Scientist: How does a small helical binder grip a surface where hydrophobic side chains lie among charged and amide groups? The target is a DUF5405 domain-containing protein from Buttiauxella, and the binder is a 93-residue minibinder.

Target: MSNRRIIVKNWYAVSKLNGSFVLADVKHDKDTGAVSYPTVAIYSSELKLISDLINLMVKRAIFLKRVNNANELLKEINHCGELCQTAMNKINNIEG

Starting design: SELDLEAALRSEDDYDAYFAAHPGLAALVSIISRRLDDAFAEIEAAEASRSGYSGVVSSDEFKPVFEKLLAGLAADLPVLTAELARARRERLQ

The two are predicted to dock like this:
């Protein structure tokens, strides 16, 4: 209740604001340990948020060499899709 | 090395520069993005034809369309594997 953000893979945070969907980064201050959530984008469509978020997580996984072949890529996309669905269910329940 | 990984995760611009330098990976990401957009357009079309739908994606609507997306990507598996391997070798050069 006090935290209306849902964290996805420790990399992104999603929230709902006045019928819109907010995508934010998760950043940690090295000096204080404080966590901040600078806004990346705001969407009017839940599905557009999910599409962009999966793409961002997959790009990051490729960049970090966590995905090295097509089978791993398909598994990662599926996993990210499940994480996004769970996060949206939580957001809609929290808002409700 | 944890701090190095966090630095690499700081900016979308860093990822954009990386993928601009690796056209094979950029093409791969574009294929994924297009298939995601197509799959979710199918959900939106179904939503537009359904009375009472609030715009919130239910698991009954999301899973079948997403599984169809994954099946389509699986059909591209040999192409995806080749592009990823090529881009990885080019990056190491």
């Amino acid at each position: 209740m006090s935290n209306r953000r849902i964290i996805v893979k420790n990399w992104y945070a999603v929230s709902k604001l006045n019928g819109s969907f907010v995508l934010a980064d998760v950043k940690h201050d090295k000096d204080t340990g404080a966590v901040s959530y600078p806004t990346v984008a705001i969407y009017s469509s839940e599905l557009k948020l999910i599409s962009d978020l999966i793409n961002l997580m997959v790009k990051r996984a490729i960049f970090l060499k966590r995905v090295n072949n097509a089978n791993e890529l398909l598994k990662e996309i599926n996993h990210c899709g499940e994480l996004c669905q769970t996060a949206m269910n939580k957001i809609n329940n929290i808002e409700g | 090395s944890e701090l190095d990984l966090e630095a690499a995760l700081r900016s979308e611009d860093d990822y954009d520069a990386y993928f601009a330098a690796h056209p094979g990976l950029a093409a791969l990401v574009s294929i994924i993005s297009r298939r995601l957009d197509d799959a979710f357009a199918e959900i939106e079309a179904a939503e537009a034809s359904r009375s009472g739908y609030s715009g919130v994606v239910s698991s009954d609507e999301f899973k079948p369309v997403f599984e169809k997306l994954l099946a389509g990507l699986a059909a591209d598996l040999p192409v995806l594997t080749a592009e990823l391997a090529r881009a990885r070798r080019e990056r190491l050069q």

Colleague: It has to cover the oily patches without stranding polar groups away from water. All structures and binding outcomes here are computed, not measured. Each step starts from the best design so far, and only improvements carry forward.

Scientist: With F66K, would the binder be expected to hold the target more firmly?

Colleague: No, less firmly. In the binder's fourth helix, F66 lies against target I54, I77, N78 and G81. Lysine instead hydrogen-bonds to target N78 and forms a salt bridge with E82, which apparently doesn't repay the lost packing in this setting.

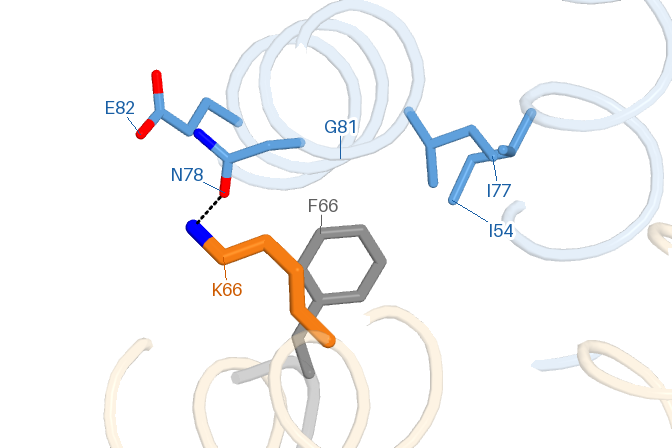
F66K near target I54, I77, N78, G81 and E82, with the old side chain gray, the new one orange and target residues blue. The close-ups each come from a single predicted structure, whose polar contacts are dashed; some don't hold up in repeat predictions, and the text doesn't count them.

Scientist: How does F62Q change predicted binding?

Colleague: It erodes binding. The ring, also in helix four, rests on target I50 and Q85. Glutamine trades that for a hydrogen bond to target E46, probably leaving a hydrophobic patch poorly covered.

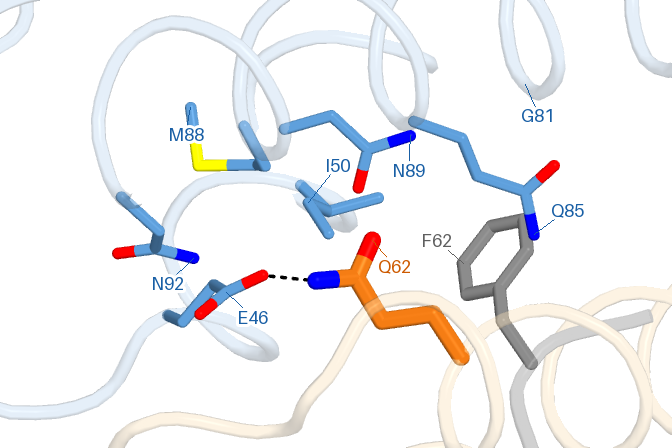
F62Q near target E46, I50 and Q85.

Scientist: Is the binder predicted to bind better with D4Y and T81D?

Colleague: Yes, better, and both carry forward. In helix four, T81 only grazes target A70, whereas aspartate sits against it and hydrogen-bonds to its backbone. Position 4 makes no lasting contact either way. The new bond is a plausible cause, but neither change appears alone.

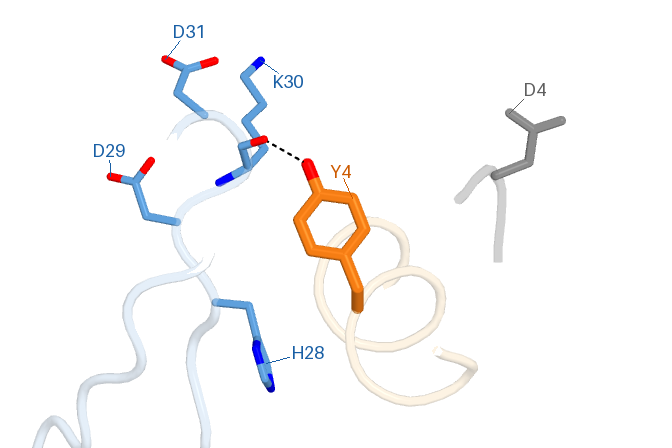
D4Y near target H28, D29, K30 and D31, with the old binder overlaid on the new pose.

Scientist: Would E44R, L77I and L80W give a firmer modelled grip?

Colleague: No, a looser one. Arginine in helix three keeps glutamate's contacts with target S45 and L47. In helix four, isoleucine loses target L74, while tryptophan adds target A70. The binder also shifts, so the blame can't be assigned.

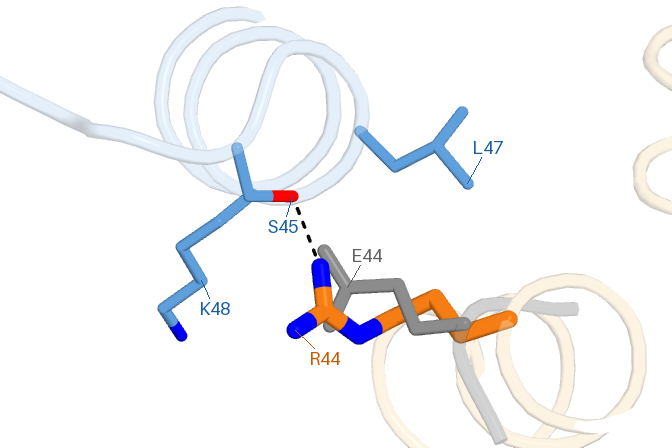
E44R near target S45, L47 and K48.

Scientist: What do E44Y, V57E and F66L do to computed binding?

Colleague: They weaken it. Tyrosine gives up the hydrogen bond to target S45, the binder's loop residue 57 loses touch with target M88, and leucine retains only target G81 of the ring's partners. The pose moves, and the combined loss of packing may be the cost.

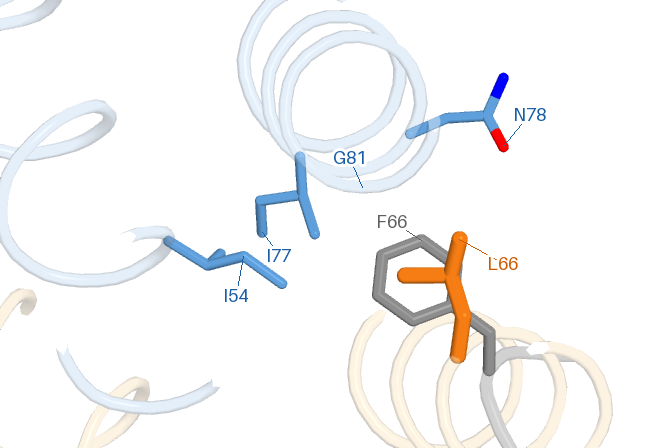
F66L near target I54, I77, N78 and G81.

Scientist: Is predicted binding better with S59D, F66K and R91W?

Colleague: Yes, better, so all three stay. At the start of helix four, aspartate gains a hydrogen bond to target N89 that serine lacks. Lysine bonds to target N78 and Q85, and tryptophan removes a positive charge beside target K65. Since F66K alone fares worse earlier, its companions or the shifted pose may account for the gain.

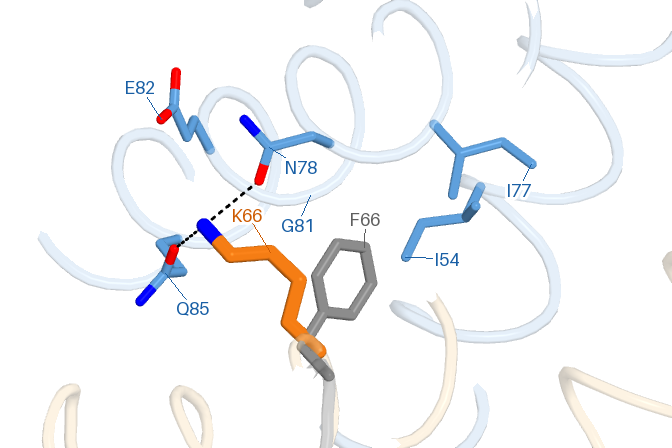
F66K near target I54, I77, N78, E82 and Q85.

Scientist: Would L77K be expected to tighten the hold?

Colleague: Yes, it tightens it, and it joins the best design so far. Lysine preserves leucine's contacts with target A70 and L74 and adds a hydrogen bond to N71. Its hydrocarbon stem seems to do the packing while its amine reaches a polar partner.

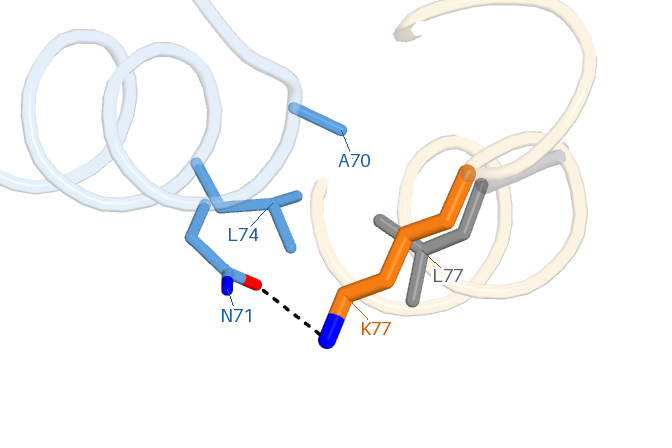
L77K near target A70, N71 and L74.

Scientist: How does L9A affect predicted binding?

Colleague: It leaves binding as is. Both side chains touch target F63 from the first helix, so leucine's extra bulk appears dispensable.

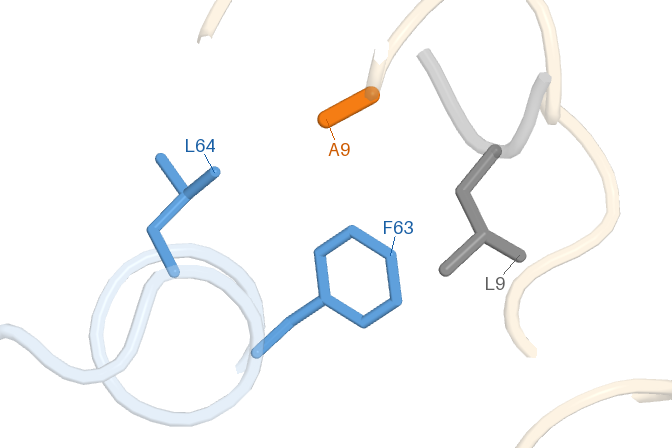
L9A near target F63 and L64, with the old binder overlaid on the new pose.

Scientist: Does the modelled binder do better with L36T and V56P?

Colleague: No, about the same. In helix three, threonine loses target I54 but meets S51 and hydrogen-bonds to N55. Proline in the loop settles against target N92, which valine only skims. The pose shifts, and gains may offset losses.

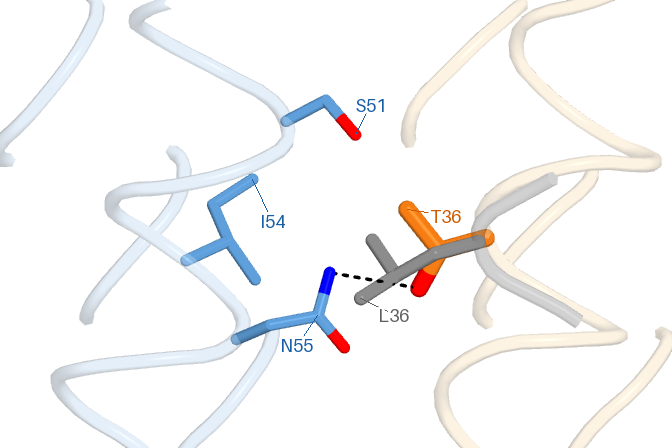
L36T near target S51, I54 and N55.

Scientist: With E6P, E47W and D59G, would the predicted hold be firmer?

Colleague: No, far weaker. Proline loses the first helix's contact with target L64, and tryptophan in helix three forfeits a hydrogen bond to target S45. Glycine bonds to target Q85 and N89 through its backbone instead. Proline and glycine can also destabilize helices, but no single culprit is established.

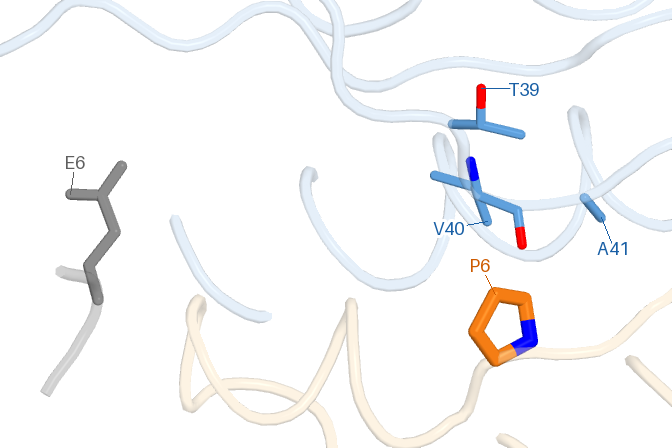
E6P near target T39, V40 and A41, with the old binder overlaid on the new pose.

Scientist: What is the computed effect of R10L, L84W and L92A?

Colleague: Binding hardly changes. Leucine removes a like charge near target R60 and touches F63. Tryptophan in helix four adds target V67 and L73, including a bond to the V67 backbone, while alanine drops a faint contact with target K65. Losses elsewhere may cancel these gains.

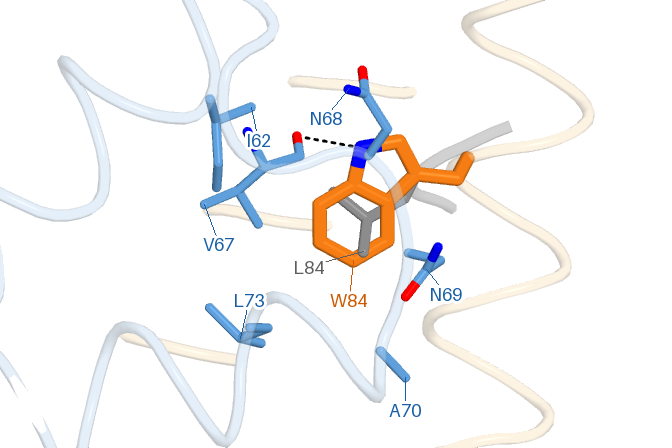
L84W near target I62, V67, N68, N69 and L73.

Scientist: Is the binder predicted to bind better with S33V and V57P?

Colleague: No, much worse. Valine in helix three packs more closely on target N55. Proline, having no backbone NH to donate, keeps target L47 but loses the loop's hydrogen bond to target E46, and binder G55 loses its bond there too. That loop anchor is the likelier cause, though the changes come together.

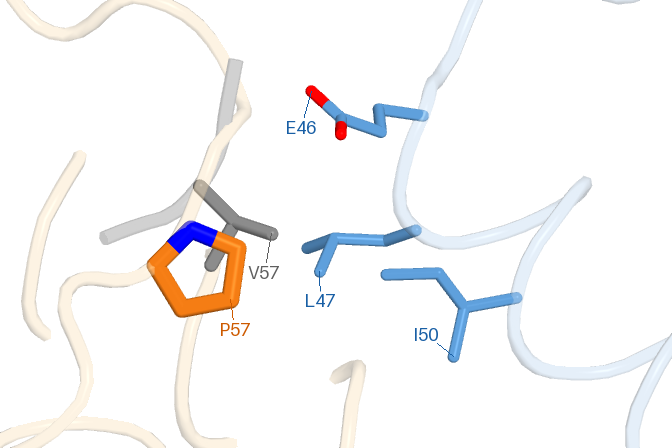
V57P near target E46, L47 and I50.

Scientist: Would L80I make the modelled grip firmer?

Colleague: No, about as firm as before. Isoleucine keeps target L73 and adds A70, while some packing on target I62 disappears elsewhere. Either medium-sized hydrophobic residue seems to fit.

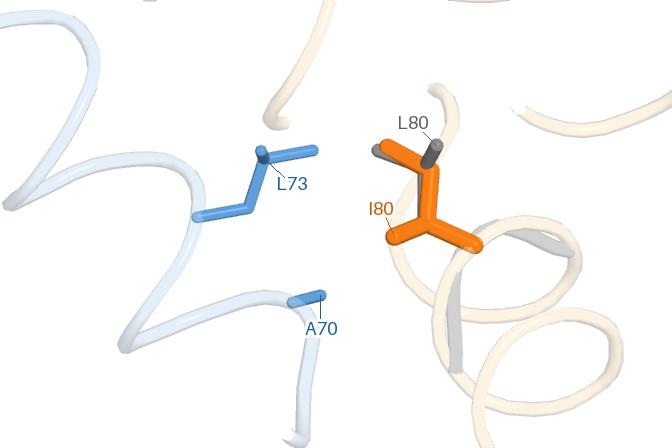
L80I near target A70 and L73.

Scientist: What does Y53N do to predicted binding?

Colleague: It makes little difference. Neither residue at this binder loop position stays in contact with the target.

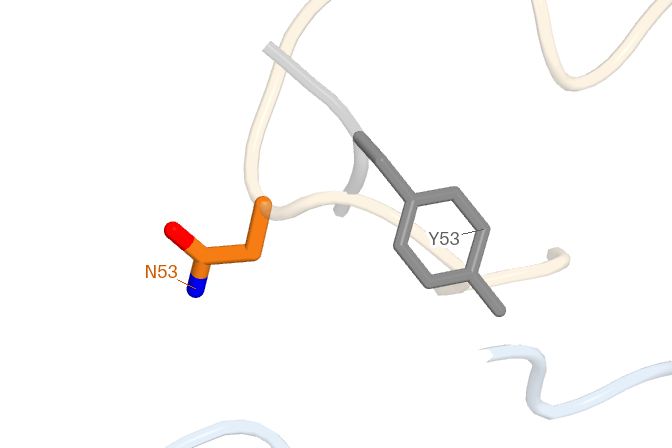
Y53N, with the old binder overlaid on the new pose and no target residue close enough to draw.

Scientist: Is computed binding better with L36A, A74D and L92V?

Colleague: No, worse. Alanine abandons target I54 and N55 and only brushes S51. Aspartate puts a charge against hydrophobic target L74, and valine loses a marginal contact with target K65. Either the vacated space or the ill-matched charge could be responsible.

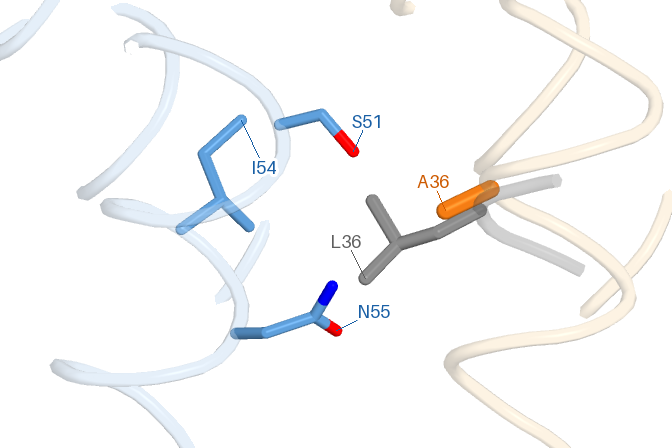
L36A near target S51, I54 and N55.

Scientist: Would R10Y be expected to strengthen the hold?

Colleague: No, it stays about the same. Tyrosine removes the positive charge beside target R60 but scarcely touches it, suggesting that this repulsion costs little.

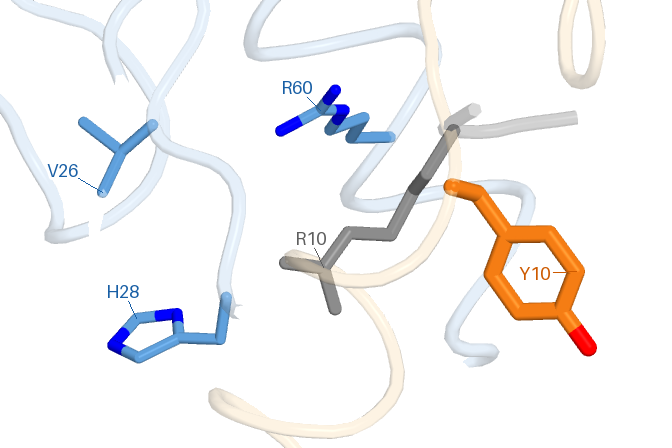
R10Y near target V26, H28 and R60.

Scientist: How does L92E alter modelled binding?

Colleague: It leaves it essentially unchanged. Leucine, near the binder's end, only just reaches target K65, and glutamate forms no lasting salt bridge there despite its opposite charge.

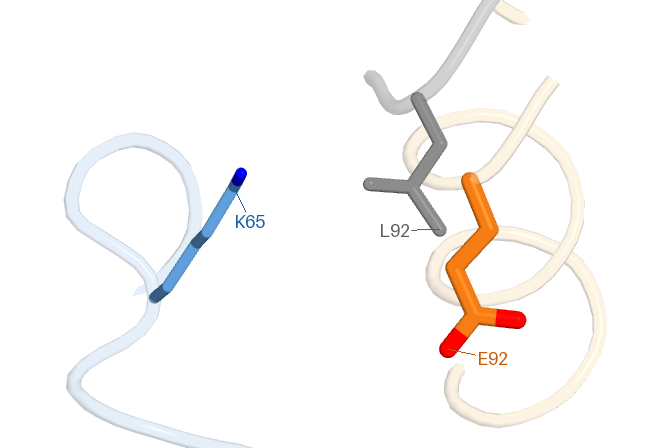
L92E near target K65.

Scientist: Is predicted binding better with S11D, Y53E and K66M?

Colleague: No, about the same. Neither new acid engages the target. Methionine exchanges lysine's polar links to target N78 and E82 for packing on I54, I77 and G81, so this position seems to allow either kind of interaction.

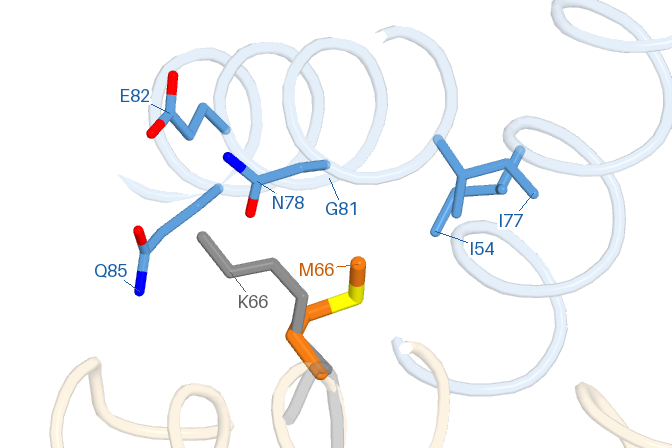
K66M near target I54, I77, N78, G81 and E82.

Scientist: With D13W, L80F and W91L, would the computed hold be firmer?

Colleague: No, less firm. The new loop tryptophan makes no steady contact, phenylalanine adds target A70, and leucine touches target K65, which W91 by now doesn't reliably reach. Those contacts don't explain the decline, but the pose shifts and binder D16 loses its salt bridge to target K59.

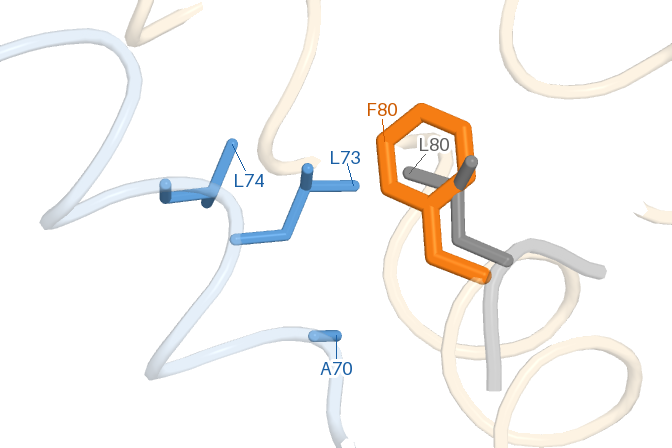
L80F near target A70, L73 and L74.

Scientist: Which design comes out best overall?

Colleague: The one carrying D4Y, S59D, F66K, L77K, T81D and R91W. It is predicted to bind far better than the start, with a confidently modelled interface.

Final design: SELYLEAALRSEDDYDAYFAAHPGLAALVSIISRRLDDAFAEIEAAEASRSGYSGVVSDDEFKPVKEKLLAGLAADKPVLDAELARARREWLQ

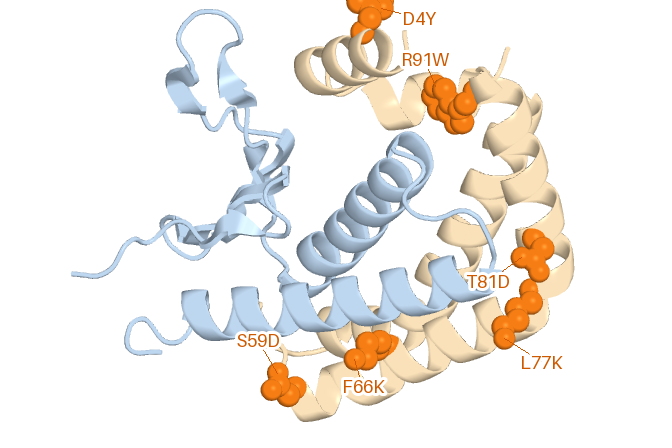
The final complex, with the target pale blue, the binder pale orange and side chains that differ from the start as orange spheres.

Scientist: So what does this target want from a binder?

Colleague: The predictions favor hydrophobic packing edged with hydrogen bonds. Binder Y15, Y18 and F19 cover the target's K59 to F63 stretch, L36, F40 and F62 cover target L47, I50 and I54, and L70 and L73 meet target L74 and I77.

Around that core, they favor a binder loop whose backbone at 55 and 57 can bond to target E46, and a lysine at 77 that both packs and reaches target N71. Aspartates at binder 59 and 81 find target N89 and the A70 backbone, though each arrives with other changes. Binder position 66 takes lysine or methionine, depending on its surroundings, while 9, 10, 53 and 92 appear tolerant.

They disfavor replacing binder F62 with glutamine. Proline at binder 57, alanine at 36, large rings at 80 and the combination of E6P, E47W and D59G also look risky, although that evidence comes only from grouped changes.